The starting design is an antibody Fv modelled against a GSKIP domain-containing protein from Bdelloidea. Binding effects and structures alike are computed, not measured.

Target: MNERSGEQGDFLAEAQLAINDVGDGIVAEKNLSKRLNNPDDMSTGYINIKSNSNKEYCIELSLKGYRIVGYHFDDNNQPSNIYYESLQALLTNESKSYVNSFAESLQQKLFATKHQLEQDQDNDDDDDDDKDHNSNSDKQNKE

Starting design: VH: EVQLVESGGGLVQPGGSLRLSCAASGFTFSTSVMSWVRQAPGKGLEWVSLIYDDGSANYADSVKGRFIISRDNSKNTLYLQMNSLRAEDTAVYYCARVAFLYPLSVWGQGTTVTVSS VL: DIQLTQSPSFLSASVGDRVTITCRASQGNGTPAAWYQQKPGKAPKLLIYGNTKLQSGVPSRFSGSGSGTEFKLTISSLQPEDFATYYCQQTDNGDRLTFGQGTRLEIK

In silico complex, binder last:
């Protein structure tokens, strides 16, 4: 994602793009705040996230970066002083549930890819005992 | 393309005033956050001031009360009014555009202010 | 009011060396860091922003790392054109920009 060098300062549009980059199933709910966002004011964008552990975050995007501003949808009454460079960085640092869900999704993709490669390269009995292991590793696999 | 061109520097006596200008082109000036940064001879970079698109402004403590940052969006021009100048204000003054996460993504070439008797 | 301290203040290295410059913040509440290169007689040039993001047009031998109160600029294979002074930068409370004192890099 290119932040457009900050030239336009359209952070409502950038907030929508950030939501789109959160994978389905990695969080329970993701949307732009209808109450907090003003279509005529592009200097901020507000994002609601509900984690898979049912914790809620309201997140502000501005020139300063991403920060939590509340712990319920549409809540901007508890602004944090901690800013992150991306929505992913914020969720990684603030939500254990996000980290666990992302790691599980990555493991499932790696297992499916490994299984397919083993079938394509190996004509014998392909009983791979690693297929059912669930790793809690935080390793990021790059796409 | 994207350009910032400063002007208005020169030699001035202590206690005097100067107004710097910064002409912007190649980007939407009216929605941009702009900044002044200075560099004394042989020294590092020192932030001076910034101004948001709505005209709200912040200043370094060393210039607060003496310098006034302003903008004219109809002319795509940033200004710095410098009053009660002191020898320690001697520097190259750069105009810069502030981008997402507050880096200074575009810089002008600088204009030199010398405060000397 | 964040103070940024760079180390080393001066560095001499050979072409091809890996060079690392460190920037330390006095407080952990600053925004993600930016890094600048400045050659004599020229305006600074943005290299890295958001701690790790490479500015368009900057060679890939430059990289940024770090978080919290310690940030690093790394040049993986030093080139002759990398002779310059390097500055880190943050903002505290969102509206006051702060620069490090600078690191002068000379090529042996």
């Amino acid at each position: 994602m290119n932040e457009r060098s900050g030239e336009q300062g359209d952070f409502l549009a950038e907030a929508q793009l950030a939501i789109n980059d959160v994978g389905d199933g990695i969080v329970a709910e993701k949307n732009l705040s209808k109450r907090l966002n003003n279509p005529d004011d592009m200097s901020t964008g507000y994002i609601n996230i509900k984690s898979n552990s049912n914790k809620e975050y309201c997140i502000e995007l501005s020139l300063k970066g991403y920060r939590i501003v509340g712990y319920h949808f549409d809540d901007n009454n508890q602004p944090s002083n901690i800013y992150y460079e991306s929505l992913q960085a914020l969720l990684t640092n603030e939500s254990k549930s996000y980290v666990n869900s992302f790691a599980e999704s990555l493991q499932q993709k790696l297992f499916a890819t490994k299984h397919q490669l083993e079938q394509d390269q190996d004509n014998d009995d392909d009983d791979d005992d690693d297929k059912d292991h669930n790793s809690n590793s935080d390793k990021q696999n790059k796409e | 393309e994207v350009q910032l061109v400063e002007s208005g520097g020169g030699l001035v006596q202590p206690g005097g005033s100067l107004r710097l200008s910064c002409a912007a082109s190649g980007f939407t000036f009216s929605t941009s956050v702009m900044s002044w940064v200075r560099q004394a001879p042989g020294k590092g970079l020192e932030w001076v001031s910034l101004i948001y698109d709505d005209g709200s402004a912040n200043y370094a403590d060393s210039v607060k009360g003496r310098f006034i940052i302003s903008r004219d969006n109809s002319k795509n021009t940033l200004y710095l009014q410098m009053n009660s100048l002191r020898a320690e204000d001697t520097a190259v003054y750069y105009c810069a555009r502030v981008a997402f996460l507050y880096p200074l993504s575009v810089w002008g070439q600088g204009t030199t202010v010398t405060v000397s008797s | 009011d964040i103070q940024l301290t760079q180390s080393p203040s001066f560095l001499s290295a050979s072409v091809g060396d890996r060079v690392t410059i460190t920037c330390r913040a006095s407080q952990g509440n600053g925004t993600p860091a930016a890094w600048y290169q400045q050659k004599p007689g020229k305006a600074p040039k943005l290299l890295i922003y958001g701690n790790t993001k490479l500015q368009s047009g900057v060679p890939s031998r430059f990289s940024g790392s770090g978080s919290g109160t310690e940030f690093k600029l790394t040049i993986s294979s030093l080139q002759p054109e990398d002779f310059a002074t390097y500055y880190c930068q943050q903002t505290d409370n969102g509206d006051r920009l702060t620069f490090g004192q600078g690191t002068r890099l000379e090529i042996k």

Numbering runs sequentially along each chain, and residues without a heavy-chain or light-chain label belong to the target. CDR-H3 sits against the target loop spanning Ser62 to Gly65. Heavy-chain Phe100 lies among Phe11, Leu61, Ser62, Leu63, Gly65 and Tyr66, while heavy-chain Val33, Leu101 and Tyr102 also meet Leu63. Peripherally, heavy-chain Arg97 hydrogen-bonds to the backbone of Gly6 and Glu7, and light-chain Lys53 rests against Glu85.

## Candidate 1

Heavy-chain Val98→Met, Leu101→His and Ser105→His are combined. Val98 grazes Leu63, Leu101 shares a backbone hydrogen bond with Leu63 and contacts Glu85, and Ser105 has no stable contact. Predicted affinity decreases sharply. No reliable pose emerges, possibly because the new side chains unsettle CDR-H3.

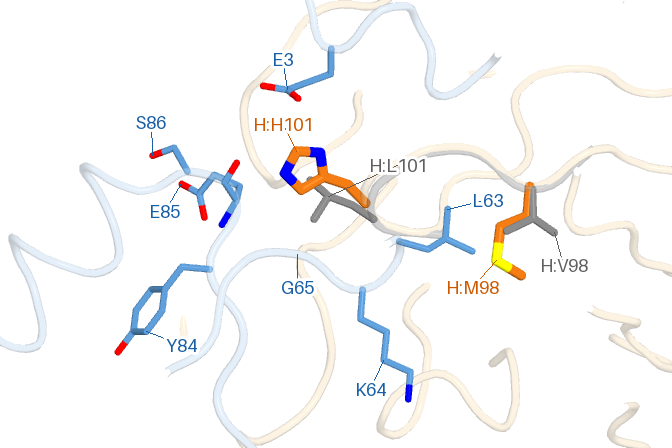
Heavy-chain Leu101→His and Val98→Met on the parent's pose near Leu63 and Glu85, with old side chains gray, new ones orange and target residues blue. In every panel, a dashed line is a polar contact in that particular model; the text goes by what most predictions agree on, which may be fewer bonds.

## Candidate 2

This candidate carries heavy-chain Thr28→Phe, Phe100→Val and Tyr102→Gln. Thr28 is free of the target, Phe100 fills the site beside Phe11, and Tyr102 lies against Leu63 and Lys64. It scores far below the parent and cannot be placed confidently. Removing two aromatic rings probably sacrifices much nonpolar packing.

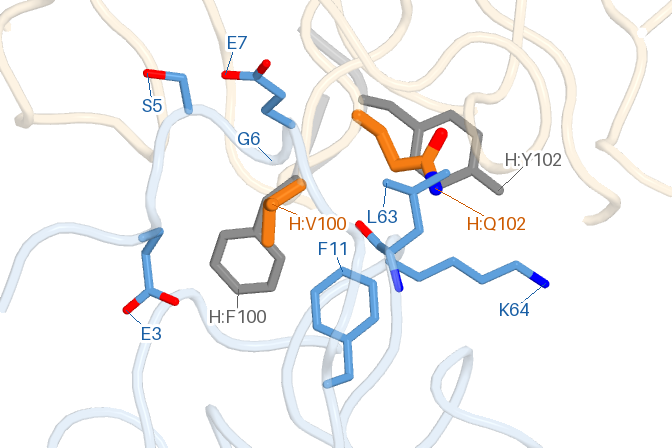
Heavy-chain Phe100→Val and Tyr102→Gln on the parent's pose, with Phe11, Leu63 and Lys64.

## Candidate 3

Heavy-chain Phe100→Met accompanies heavy-chain Ser105→Tyr and light-chain Thr31→Ile. Only Phe100, in its largely hydrophobic site, engages the target beforehand. The combination is computed to be strongly unfavorable, leaving the pose uncertain. Flexible methionine may substitute poorly for a rigid ring.

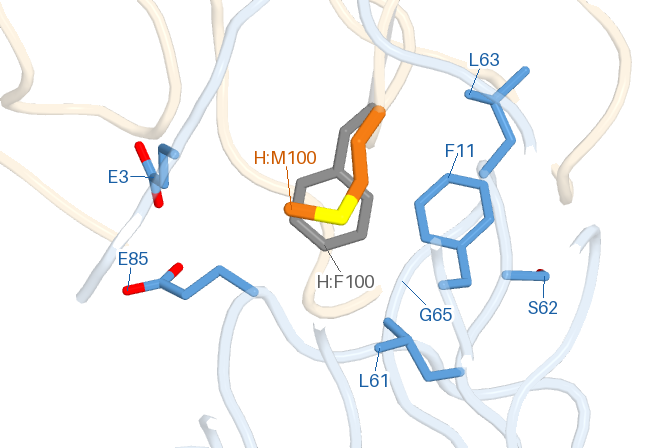
Heavy-chain Phe100→Met near Phe11, Leu61 and Leu63.

## Candidate 4

The substitutions are heavy-chain Thr31→Ser, Asp54→Gly and Pro103→Lys, with light-chain Asp92→Asn. Thr31 brushes Gln8; the others lack lasting contacts. Predicted affinity increases, and this candidate becomes the parent.

In a shifted pose, heavy-chain Ser31 hydrogen-bonds to the backbone of Asp40 and Met42, and heavy-chain Lys103 skims Asp10 and Glu14. Heavy-chain Thr28 and Tyr52 gain contacts, while heavy-chain Phe100 loses Leu63 and light-chain Lys53 loses Glu85. Removing two carboxylates and adding a lysine may suit this acidic target, although no substitution is isolated.

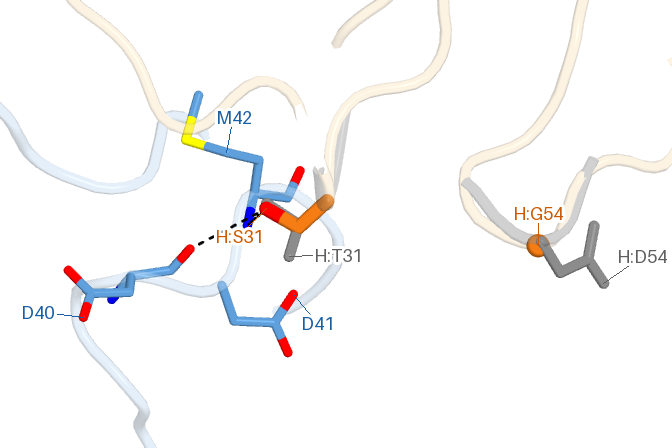
Heavy-chain Thr31→Ser and Asp54→Gly, with the previous binder laid onto the candidate's pose beside Asp40, Asp41 and Met42.

## Candidate 5

Heavy-chain Gly26→Asn, Ser31→Leu, Phe100→Trp and Leu101→Met come together. Gly26 grazes Gly6 and Glu7, Ser31 bonds to Asp40 and Met42, Phe100 occupies the Phe11 site, and Leu101 pairs with the Leu63 backbone. The modelled interaction gets much weaker, and no dependable pose remains. A lost hydroxyl and added bulk could both contribute.

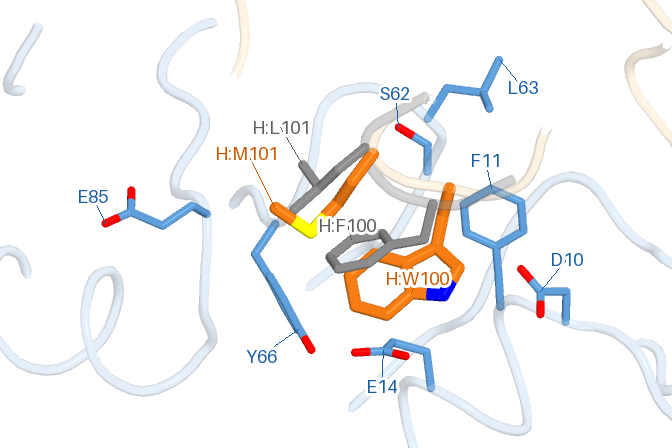
Heavy-chain Phe100→Trp and Leu101→Met on the parent's pose, with Phe11, Leu63 and Tyr66.

## Candidate 6

Heavy-chain Thr28→Ile, Arg97→Asp and Phe100→Ile join light-chain Asn93→Asp. Thr28 hydrogen-bonds to Asp40, Arg97 forms a salt bridge with Asp10, Phe100 sits against Phe11 and Tyr66, and Asn93 brushes Lys64. Predicted affinity decreases steeply, without a credible pose. Charge reversal opposite Asp10 is plausibly repulsive, compounding the loss of the ring.

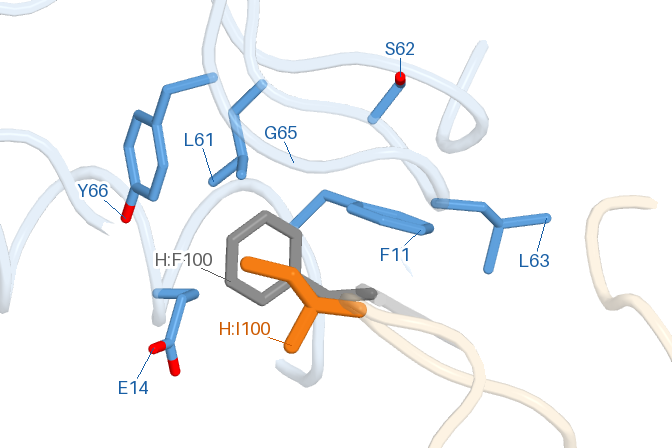
Heavy-chain Phe100→Ile among Phe11, Leu61 and Tyr66.

## Candidate 7

Light-chain Asn29→Thr and Thr91→Val replace residues with no persistent target contact. The pair is computed to be favorable and is carried forward.

The pose moves again. Light-chain Thr29 just reaches Asn81, light-chain Thr31 meets Lys64, and light-chain Pro32 meets Tyr83. Heavy-chain Phe100 regains Leu63, while heavy-chain Thr28 and Ser31 release Asp40. Light-chain Val91 stays clear of the target, so the benefit may arise indirectly through loop shape.

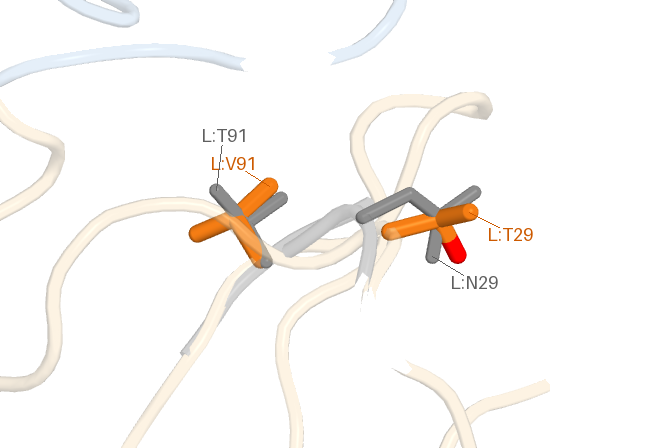
Light-chain Asn29→Thr and Thr91→Val, with the previous binder laid onto the candidate's pose and no target residue near enough to draw.

## Candidate 8

Heavy-chain Ala99→Gln, Phe100→Ser and Leu101→Tyr are paired with light-chain Pro32→Asn. Ala99 skims Glu7 and Leu63, Phe100 and Leu101 hold the Leu63 loop, and Pro32 lies along Tyr83, Tyr84 and Glu85. This candidate scores well below the parent by a large margin, with its placement unresolved. Polar replacements likely strip packing from both chains.

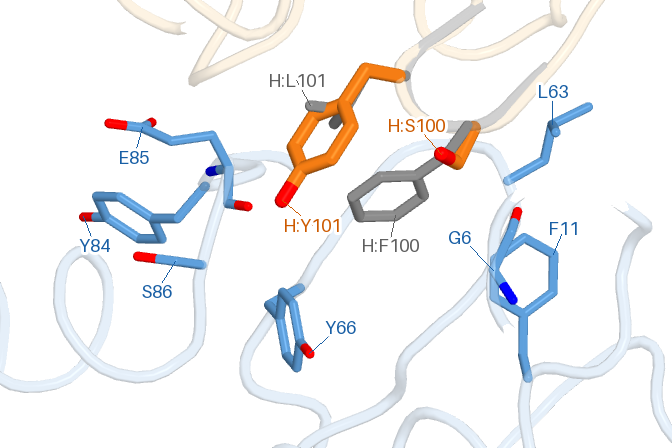
Heavy-chain Phe100→Ser and Leu101→Tyr on the parent's pose, with Phe11, Leu63 and Glu85.

## Candidate 9

Heavy-chain Val33→Lys and Leu101→Tyr alter two neighbors of Leu63: Val33 contacts it, and Leu101 bonds to its backbone while touching Glu85. The result is computed to be highly unfavorable. No convincing pose forms, perhaps because a charge or a bulky ring fits poorly beside Leu63.

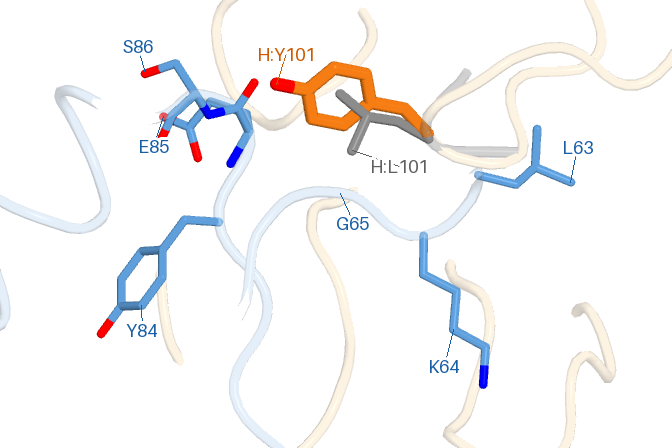
Heavy-chain Leu101→Tyr on the parent's pose, near Leu63 and Glu85.

## Candidate 10

Here heavy-chain Tyr52→Phe and Lys103→Ala accompany light-chain Thr31→Ser. Tyr52 grazes Leu63, Lys103 now forms a salt bridge with Glu7, and Thr31 contacts Lys64. The modelled interaction gets weaker.

Heavy-chain Phe52 still grazes Leu63, but both shortened side chains disengage. The pose shifts, separating heavy-chain Phe100 from Leu63 and light-chain Pro32 from Tyr83 and Tyr84. The lost charge pair and methyl group may have steadied the orientation.

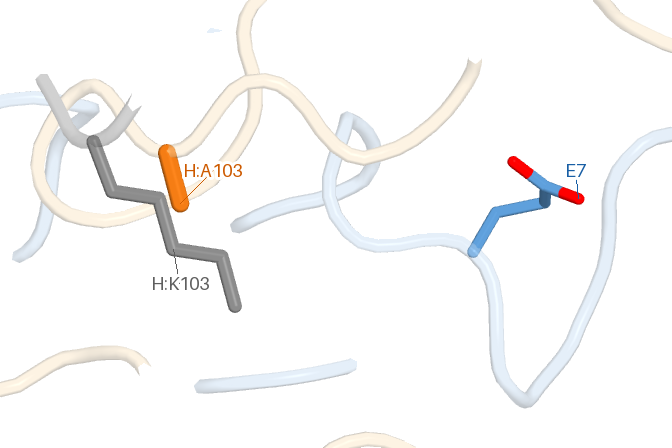
Heavy-chain Lys103→Ala beside Glu7.

## Candidate 11

Heavy-chain Ser31→Glu, Ala99→Tyr and Leu101→Thr come with light-chain Asn51→Tyr. Leu101 bonds to Leu63, whereas Ser31 only brushes Gln8, Ala99 skims Glu7 and Leu63, and Asn51 grazes Glu85. Predicted affinity decreases greatly, and the pose is indeterminate. The tyrosines may crowd the interface, and β-branched threonine could distort CDR-H3.

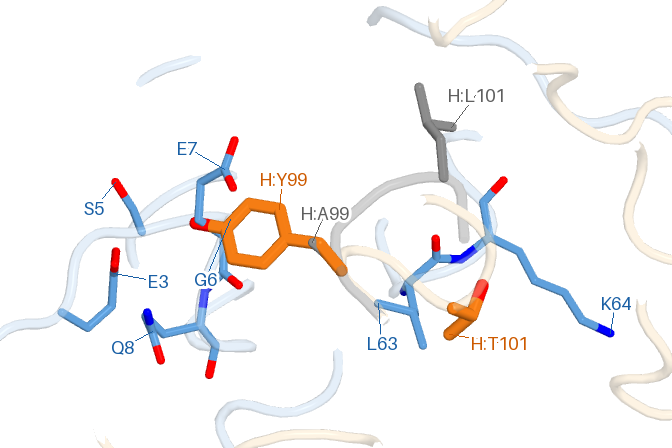
Heavy-chain Leu101→Thr and Ala99→Tyr on the parent's pose, with Glu7, Leu63 and Lys64.

## Candidate 12

Heavy-chain Tyr102→Phe and Ser105→Asp are combined with light-chain Ala33→Val. Only Tyr102 touches the target, at Leu63 and Lys64. The candidate scores above the parent and replaces it.

Heavy-chain Phe102 keeps both contacts, suggesting that the hydroxyl is dispensable, and the other two positions remain uninvolved. The contacts do not explain the gain.

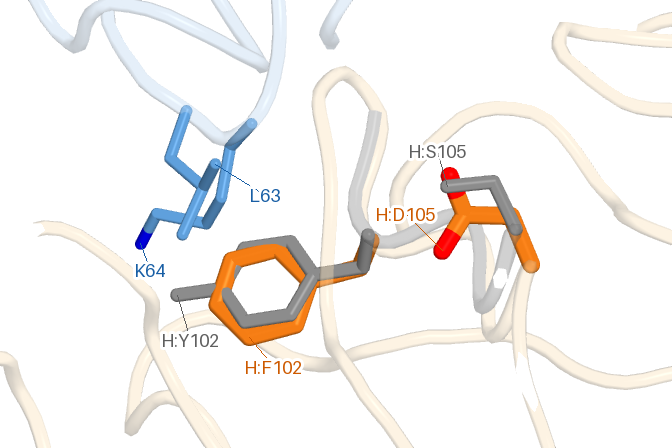
Heavy-chain Tyr102→Phe and Ser105→Asp, with Leu63 and Lys64.

## Candidate 13

Heavy-chain Phe100→Thr joins light-chain Thr29→Ser and Asn93→Gln. Phe100 occupies its usual site, Thr29 contacts Asn81, and Asn93 now hydrogen-bonds to Asn81 and, through backbone, to Lys64. The modelled interaction gets far weaker, with no trustworthy pose. Threonine probably underfills the site, while the longer glutamine may misplace its amide.

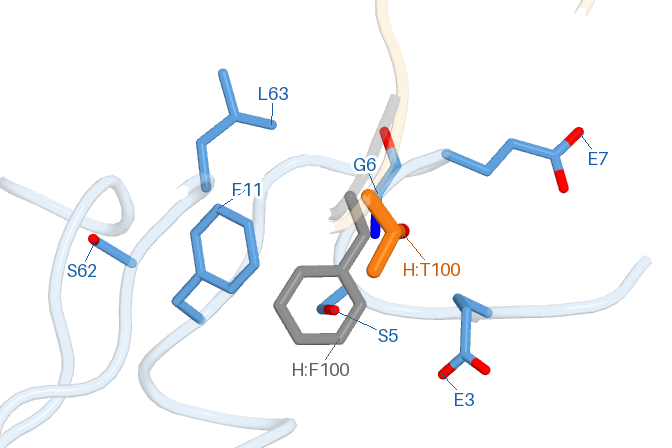
Heavy-chain Phe100→Thr on the parent's pose, near Phe11 and Leu63.

## Candidate 14

The substitutions are heavy-chain Val33→Ser and Phe102→Leu, plus light-chain Ser56→Ala and Asn93→Tyr. Val33 contacts Leu63, Phe102 covers Leu63 and Lys64, Asn93 bonds to Lys64 and Asn81, and Ser56 is unengaged. Together they are computed to be unfavorable.

Heavy-chain Leu102 retains both partners, but heavy-chain Ser33 only grazes Leu63, and light-chain Tyr93 touches Asn81 without either hydrogen bond. Light-chain Thr31 loses Lys64 and light-chain Pro32 loses Glu85. New contacts from heavy-chain Tyr52 and light-chain Asp95 apparently do not compensate.

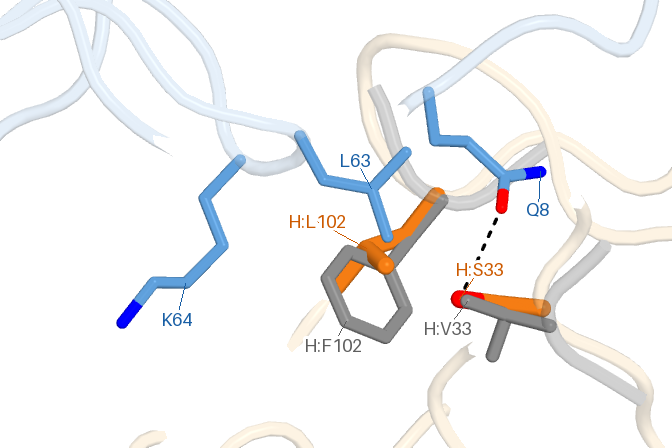
Heavy-chain Phe102→Leu and Val33→Ser, with Leu63 and Lys64.

## Candidate 15

Heavy-chain Phe100→Trp is paired with light-chain Ser56→Val. Phe100 contacts Phe11, Leu61, Leu63, Gly65 and Tyr66; Ser56 lies off the interface. Predicted affinity decreases.

Heavy-chain Trp100 keeps Phe11 and Leu63, reaches Met1 and hydrogen-bonds to the Ser62 backbone, but gives up Leu61, Gly65 and Tyr66. Light-chain Asn93 also loses its hydrogen bonds. Since light-chain Val56 makes no contact, an indole too large to seat fully is the likelier cause.

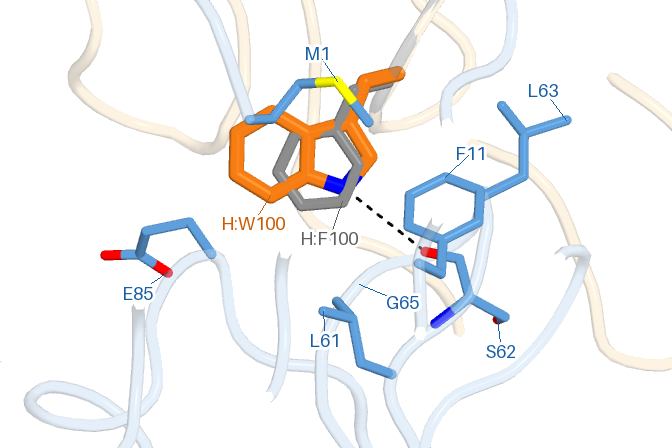
Heavy-chain Phe100→Trp near Met1, Phe11, Ser62 and Leu63.

## Candidate 16

Light-chain Gly50→Ser and Asn92→Gln enlarge residues that lightly touch Glu85 and Lys64, respectively. The candidate scores far below the parent.

Both light contacts persist, but the pose shifts, and light-chain Thr29, Thr31 and Pro32 lose Asn81, Lys64 and Tyr83, respectively. Added bulk or the loss of glycine's backbone freedom may displace the neighboring CDR-L1.

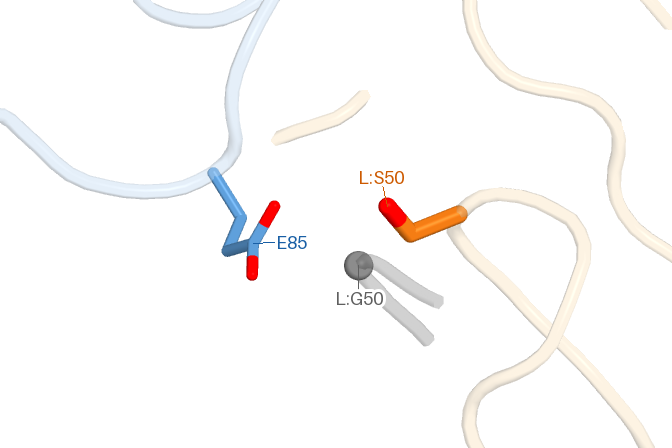
Light-chain Gly50→Ser beside Glu85.

## The final design

Candidate 12 is the best overall, accumulating the substitutions of candidates 4, 7 and 12. Its predicted affinity is far above that of the starting design, and its interface is modelled with moderate confidence.

Final design: VH: EVQLVESGGGLVQPGGSLRLSCAASGFTFSSSVMSWVRQAPGKGLEWVSLIYDGGSANYADSVKGRFIISRDNSKNTLYLQMNSLRAEDTAVYYCARVAFLFKLDVWGQGTTVTVSS VL: DIQLTQSPSFLSASVGDRVTITCRASQGTGTPVAWYQQKPGKAPKLLIYGNTKLQSGVPSRFSGSGSGTEFKLTISSLQPEDFATYYCQQVNNGDRLTFGQGTRLEIK

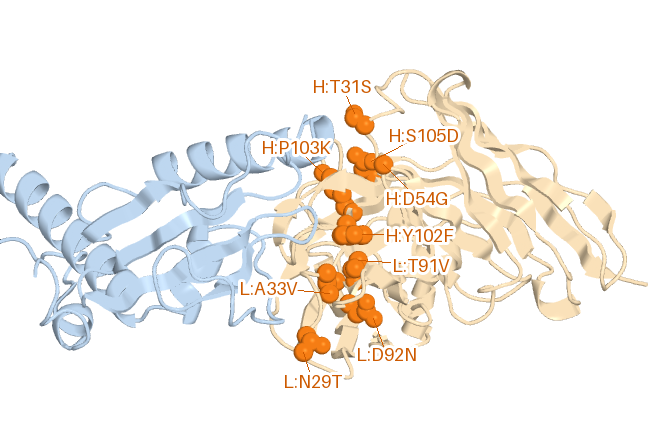
The final complex, with the target pale blue, the binder pale orange and side chains that differ from the start as orange spheres.

## What the predictions favor

The predictions favor a nonpolar grip around Leu63, although substitutions were always grouped and individual preferences remain inferences. Phenylalanine suits heavy-chain position 100, between helical Phe11 and the strand residues Leu61 and Tyr66. Heavy-chain Leu101 supplies a backbone hydrogen bond to Leu63, and every candidate replacing either residue scores lower. Valine at heavy-chain position 33 and phenylalanine at 102 complete the grip.

Alongside it, light-chain Thr29, Thr31 and Pro32 provide compact contacts with Asn81, Lys64 and the Tyr83–Glu85 stretch. Light-chain Asn93 adds hydrogen bonds, light-chain Asp95 a salt bridge to Lys64, and light-chain Lys53 a contact with Glu85, while light-chain framework Tyr49 hydrogen-bonds to Glu3.

The predictions argue against resizing heavy-chain Phe100, placing polar side chains at heavy-chain position 33, removing positive charge from heavy-chain positions 97 and 103, and enlarging the marginal residues at heavy-chain position 99 and light-chain positions 50 and 92.